# Designing a minibinder for an AAA-type ATPase domain

Target, an ATPase AAA-type core domain-containing protein: MKFIKQEIRLSVENVDPPTSFKKHRHGSLLPNTIRALIVGPSGCGKTNLIFTLLTHINGIRFHNVYIYSKTLDQPKYKMLSDILSDTDVGLFKFYENEQVIEPEKALPNSVFVFDDIISENQKIARTYFSRGRHNLIDVCYLAQSYSKVPKQLLRDNANFIVLFKQDETNLKHVYNEHCSGDMTYFELKIFCTSCWRKGRFEFIVINKDCERDNGRYRHGFDTFVVI

Starting binder, 85 residues: MSLKEQMVQGIRDVVEEIQKETEGSEEEIQEKQEKALDLLFLKYRGRLVQQGKGLDLLDELEKINNSKYSNDEKHEKYIEEIEKF

In silico complex, binder last:
């Protein structure tokens, strides 16, 4: 194999805007653009996790929060509304799919949370996962089972996967779609089960924007795993 | 009051109020102060995110939060960074 450098040159020039876009858009453990899948059974784990991401100083940085959920009357969303009511943060809630605005109409510097919408038309969620970052909109999609999340544009486009305990069928999908270049399925299974066995609320993170041995695989948000 | 003056006064008010009202261990007081400060910083997050150097301030607050400084030192460091803003 030979690399033959030509006399005529064409180099990619960096035309990205300097430094008005900071080194870290969000907390230092999070990717600069977020397309997150947060997957786990019903309970206090996913709720506490999204609340942490929205409220903690090390979490997501935003001016506005958008929520689309078929279960908006849950106590957690009333609590979030109460917390945000005394803040500069805008809160916008959608109960019906047809009410959900397109990304181009949403305010920039926002996070959009899709929760409990698996039975609804998924076009709008796919649109946010594919185009939301162009208007500085980060997205989180909450689901109970990984394989029930649409593959096209959601699972394929996710860069931040939070995975509470899942059965082997679901874990094989995660493996084939996100991990097969880095490890064997057996290694993924040992990693996940080693973490999940430590407690009811344990989760792993796959941050696809990180290097394999530097934060791509984690127990929780802050414990880096070298496979 | 300016944004930074509001944030500094907010830190002092929250820290002092919880210190006076909490009849618990130092650990319980610290835990309540940490939670209250997270909510305080959330209160100003929207304006900070929209300002050109507001994300830089949030980075510095994150570093202080994650440091090995004592609780009291963290509060002082937060104020110092906000006053520079």
């Amino acid at each position: 194999m030979k690399f033959i450098k030509q006399e005529i040159r064409l180099s990619v020039e960096n035309v990205d805007p300097p430094t008005s876009f900071k080194k870290h858009r969000h907390g230092s453990l999070l990717p600069n653009t977020i397309r997150a899948l947060i997957v786990g059974p019903s309970g206090c784990g996913k709720t506490n996790l999204i609340f942490t991401l929205l409220t903690h100083i090390n979490g997501i940085r935003f001016h506005n929060v958008y929520i689309y959920s078929k279960t908006l009357d849950q106590p957690k969303y009333k609590m979030l509304s109460d917390i945000l009511s005394d803040t500069d943060v805008g809160l916008f809630k959608f109960y019906e799919n047809e009410q959900v605005i397109e990304p181009e109409k949403a305010l920039p510097n926002s996070v959009f949370v899709f929760d409990d919408i698996i039975s609804e038309n998924q076009k709008i969620a796919r649109t946010y996962f594919s185009r939301g970052r162009h208007n500085l909109i980060d997205v989180c999609y909450l689901a109970q089972s990984y394989s029930k999340v649409p593959k096209q544009l959601l699972r394929d486009n996710a860069n931040f996967i939070v995975l509470f305990k899942q059965d082997e069928t679901n874990l094989k999908h995660v493996y084939n779609e996100h991990c097969s270049g880095d490890m064997t399925y057996f290694e993924l299974k040992i990693f996940c089960t080693s973490c999940w066995r430590k407690g009811r609320f344990e989760f792993i993170v796959i941050n696809k924007d990180c290097e394999r041995d530097n934060g791509r695989y984690r127990h929780g948000f802050d414990t880096f795993v070298v496979i | 009051m300016s944004l930074k003056e509001q944030m500094v006064q907010g830190i002092r008010d929250v820290v002092e109020e919880i210190q006076k009202e909490t009849e618990g261990s130092e650990e319980e007081i610290q835990e309540k102060q940490e939670k209250a400060l997270d909510l305080l910083f959330l209160k100003y997050r929207g304006r900070l995110v929209q300002q050109g150097k507001g994300l830089d301030l949030l980075d510095e607050l994150e570093k202080i939060n994650n440091s090995k400084y004592s609780n009291d030192e963290k509060h002082e460091k937060y104020i110092e960074e906000i006053e520079k803003f």

The binder's second and third helices face a site built from target helices and loops, including L54 to H63 and L84 to D88. All structures and binding outcomes here are computed, not measured. Each mutant is compared with the reference, the best design so far, and every edit is in the binder.

## The hydrophobic patch and the R61 region

Binder L42 rests against target T55, F62 and L84. Would you expect L42Y to destabilise the complex?

Prediction: Yes, it is likely destabilised severely. Tyrosine also reaches target L54 and I83, but binder R45 loses its hydrogen bond to target T55, and binder L61 leaves target I57. The larger ring probably pushes its neighbours out of position.

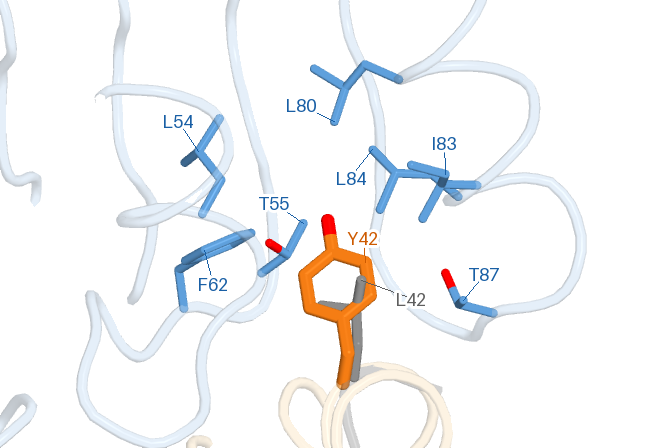
L42Y among target L54, T55, F62, I83 and L84, with the old side chain gray, the new one orange and target residues blue. Each close-up shows one of several predicted models, with close polar atoms joined by dashes; a bond that most other predictions lack is treated as absent in the text.

Binder D59 forms a salt bridge with target R61. Does D59E impair binding?

Prediction: Yes, binding is impaired. Glutamate pairs with target R25 instead. The charge is unchanged, so the extra carbon may carry it past its best position beside R61.

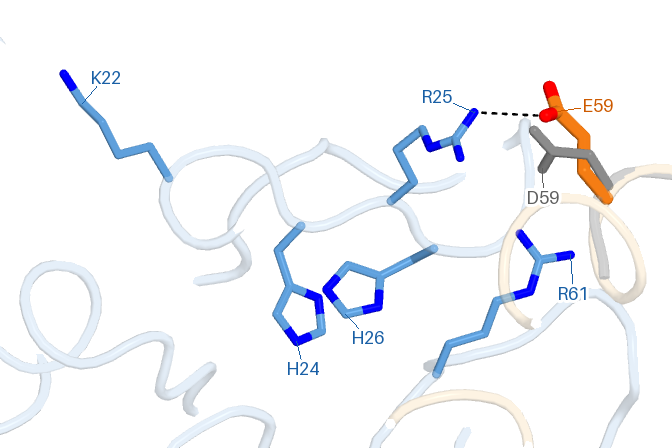
D59E near target R25 and R61.

Binder E62 touches target G27, S28 and N58, hydrogen-bonds to S28 and pairs with R61. How would you sum up the effect of E62L on binding?

Prediction: A steep decline. The binder can no longer be placed with confidence. A bulky, branched hydrophobic group may fit poorly against these polar loops.

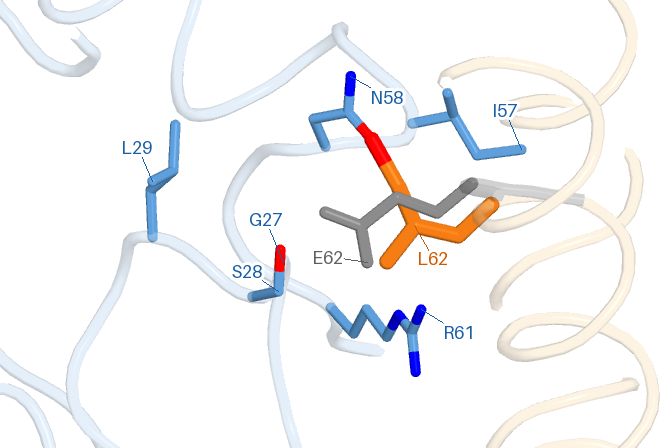
E62L beside target G27, S28, N58 and R61.

## The I57 loop and the rim

Binder D38 lies against target H56. Would one anticipate D38Q binding less well than the reference?

Prediction: No, comparable binding is anticipated. Glutamine keeps H56 and adds contact with target I57, including a hydrogen bond to its backbone. The cost of ordering a longer side chain may cancel the gain. D38 stays.

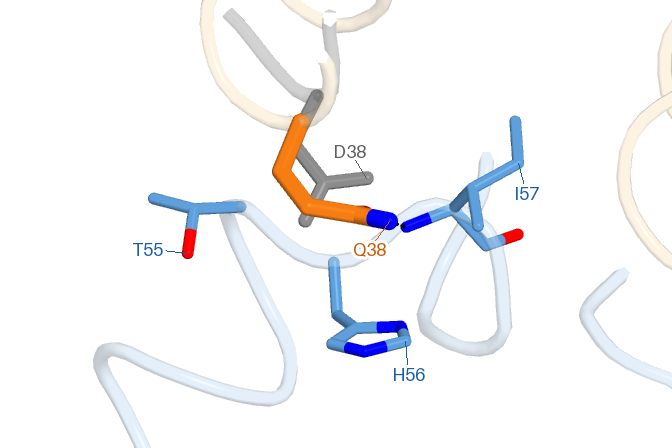
D38Q beside target H56 and I57.

Binder F41 sits on target I57. Would you expect F41Y to destabilise the complex?

Prediction: Yes, it is likely destabilised. Tyrosine still meets I57, although binder L61 no longer does. The added hydroxyl finds no target partner and may be unwelcome at a hydrophobic contact.

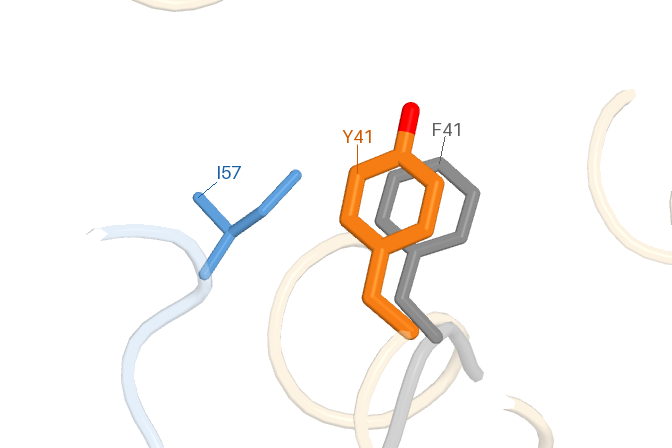
F41Y against target I57.

Binder D56 has no consistent contact with the target. Does D56E impair binding?

Prediction: No, binding is left about the same. Glutamate reaches target K23, while binder L61 loses target I57. A peripheral contact with a flexible lysine probably counts for little. D56 stays.

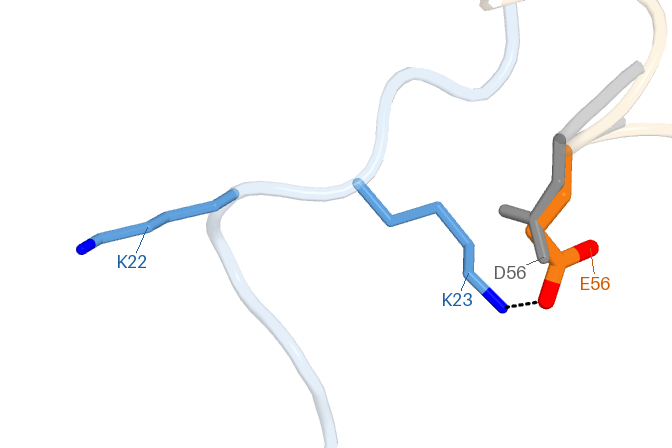
D56E near target K22 and K23.

## Along the third helix

Return to binder D59, the partner of target R61. How would you sum up the effect of D59K?

Prediction: A large decline. The model finds no reliable arrangement of the two chains. Lysine removes the salt bridge and puts positive charge near target R61 and K22, which probably repel it.

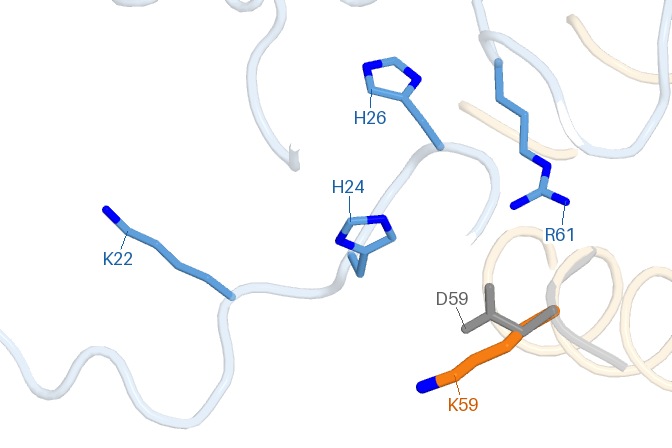
D59K among target K22, H24, H26 and R61.

Binder E62 bridges target S28 and R61. Would one anticipate E62Y binding less well than the reference?

Prediction: Yes, much weaker binding is anticipated. The binder's placement becomes uncertain. Together with the leucine result, this suggests little room for bulky side chains here.

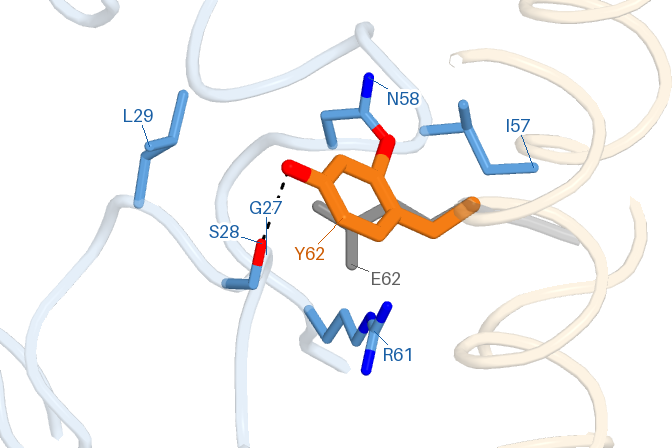
E62Y beside target G27, S28, N58 and R61.

Binder N65 touches target I57. Would you expect N65Y to destabilise the complex?

Prediction: No, it is likely stabilised. Tyrosine covers target H56 and I57 and hydrogen-bonds to H56. Its broad ring and polar tip seem to suit this mixed surface, although binder L61 loses target I57 and binder E62 loses target N58. N65Y becomes the reference.

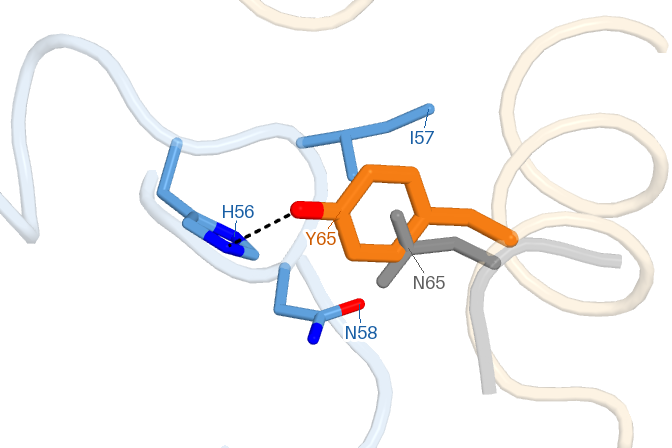
N65Y against target H56, I57 and N58.

## The D88 edge and the centre of the site

Binder R47 lies along target D88 and forms a salt bridge with it. Does R47F impair binding?

Prediction: Yes, binding is impaired. Phenylalanine only grazes target H63 and D88. Binder G46 and V49 gain contacts with H63, but binder D38 and R45 lose contacts elsewhere. Losing the charge pair probably lets the helix shift.

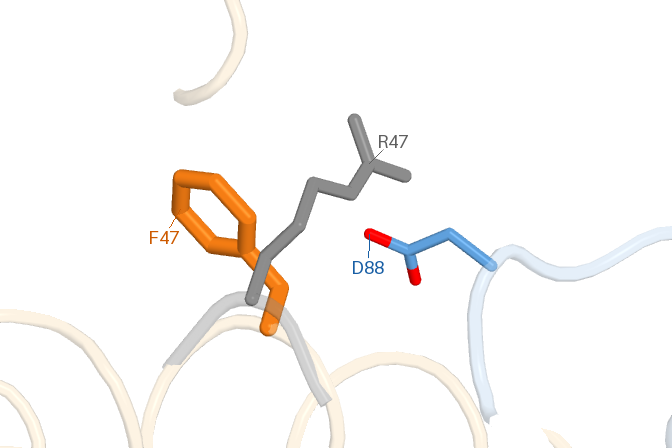
R47F beside target D88.

In the current reference, binder E62 touches target G27, hydrogen-bonds to S28 and pairs with R61. How would you sum up the effect of E62A?

Prediction: Improvement. Alanine gives up all those contacts and touches target I57. A small, helix-favouring residue may let the binder settle closer. Size therefore looks like the problem with leucine and tyrosine, though they were tried without N65Y. E62A joins the reference.

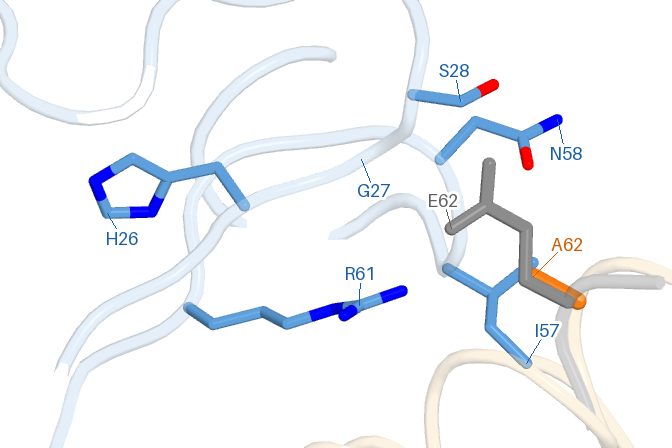
E62A near target G27, S28, I57 and R61.

Binder L42 now contacts target T55 and L84. Would one anticipate L42D binding less well than the reference?

Prediction: Yes, far weaker binding is anticipated. Aspartate keeps only T55, and binder R45 loses its hydrogen bond to target H56. Burying a charge in this hydrophobic patch is probably costly.

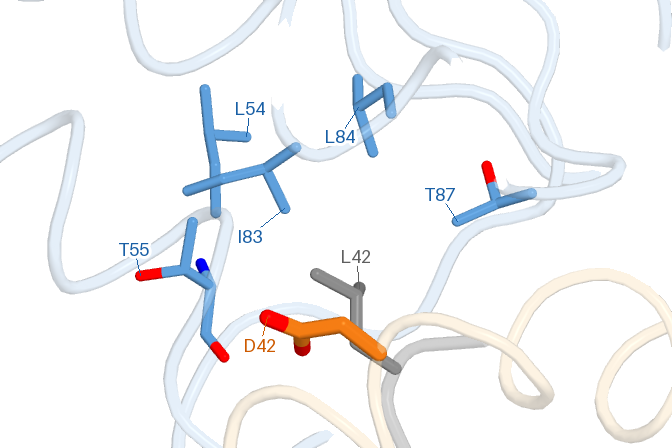
L42D among target L54, T55, I83 and L84.

Binder D38 touches target H56 and, in this reference, hydrogen-bonds to the backbone of target I57. Would you expect D38N to destabilise the complex?

Prediction: No, it is likely stabilised. Asparagine keeps both contacts, and the backbone of binder R47 gains a hydrogen bond to target D88. The local contacts do not explain the gain. Glutamine made no clear difference in the starting design, so an amide may help only at aspartate's length. D38N joins the reference.

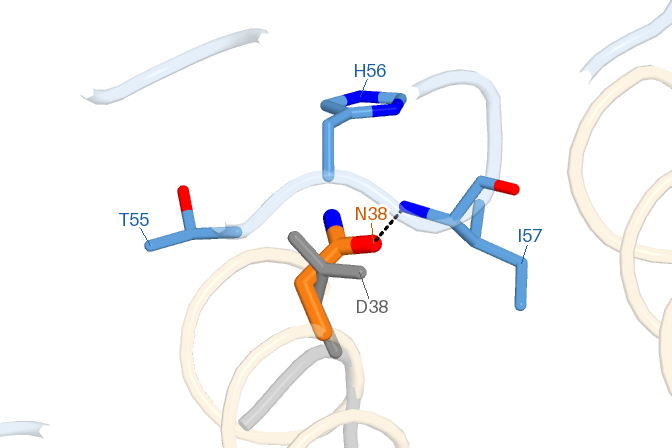
D38N beside target T55, H56 and I57.

## The later turns of the second helix

Binder R45 hydrogen-bonds to the backbone of target L54, T55, H56 and I60. Does R45M impair binding?

Prediction: No, binding is about unchanged. Methionine contacts target R61 and V89, and binder K43 gains packing against target D86. Hydrophobic contact may compensate for the lost hydrogen bonds. R45 stays.

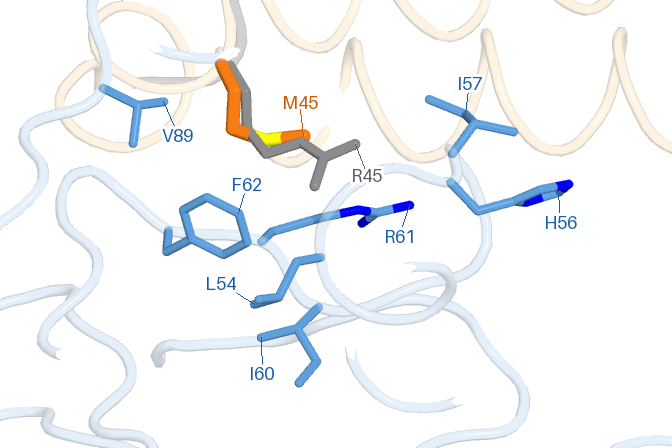
R45M among target L54, H56, I60, R61 and V89.

Binder K43 pairs with target D86 and touches T87. How would you sum up the effect of K43D?

Prediction: Decline. Aspartate keeps T87 and hydrogen-bonds to the backbone of target D88, but the D86 salt bridge goes, as does binder R47's bridge to D88. Despite some new packing elsewhere, negative charge seems ill suited to this acidic stretch.

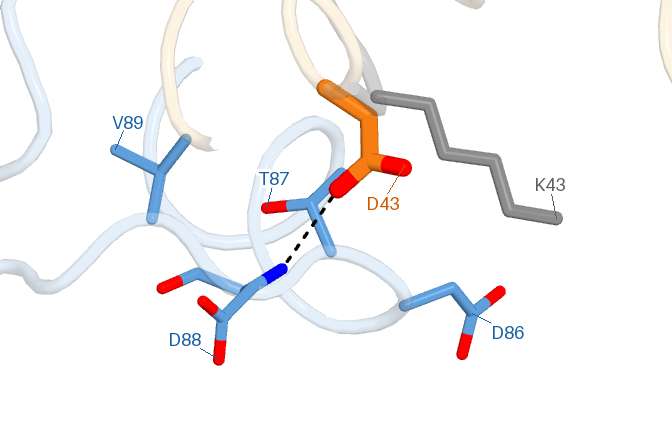
K43D beside target D86, T87 and D88.

Binder V49 nestles against target R61, F62 and N109. Would one anticipate V49Y binding less well than the reference?

Prediction: Yes, much weaker binding is anticipated. Tyrosine leaves R61 and F62, touches target H63 and hydrogen-bonds to N109. Binder R45 loses hydrogen bonds to target T55 and H56, and binder R47 loses its salt bridge. The ring probably levers the helix out of place.

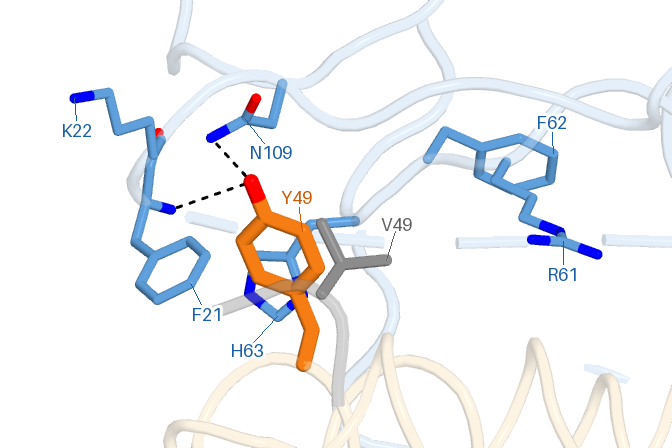
V49Y among target R61, F62, H63 and N109.

## What this target wants

The best design carries D38N+E62A+N65Y. It is predicted to bind far better than the starting binder, with a confidently modelled interface.

Final binder: MSLKEQMVQGIRDVVEEIQKETEGSEEEIQEKQEKALNLLFLKYRGRLVQQGKGLDLLDELAKIYNSKYSNDEKHEKYIEEIEKF

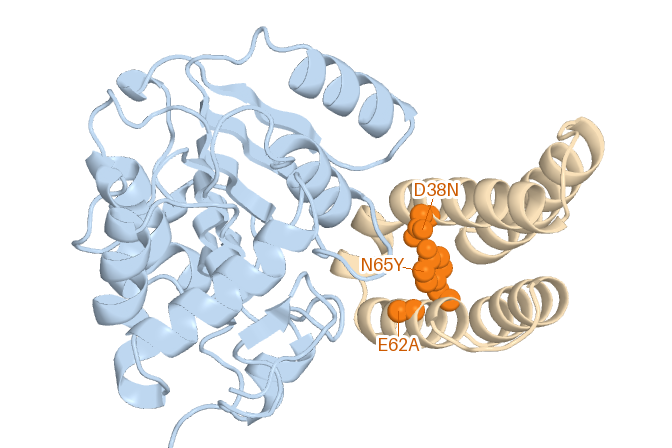
The final complex, with the target pale blue, the binder pale orange and the side chains that differ from the start as orange spheres.

The predictions favor closely fitted hydrophobic residues on the second helix: F41 on target I57, L42 on target T55 and L84, and V49 on target R61, F62 and N109. Avoid tyrosine at all three positions and aspartate at 42. Binder R45 grips the target backbone, though methionine does about as well.

They also favor complementary charges. Keep binder K43 and R47 positive opposite target D86 and D88. Keep a short acid at binder position 59, facing target R25 and R61, where extra length hurts and a positive charge hurts more.

Around target H56 and I57, the predictions favor a short amide at binder position 38, tyrosine at 65 and a small residue at 62, where leucine and tyrosine are best avoided. Throughout the site, fit appears to matter more than simply adding contacts.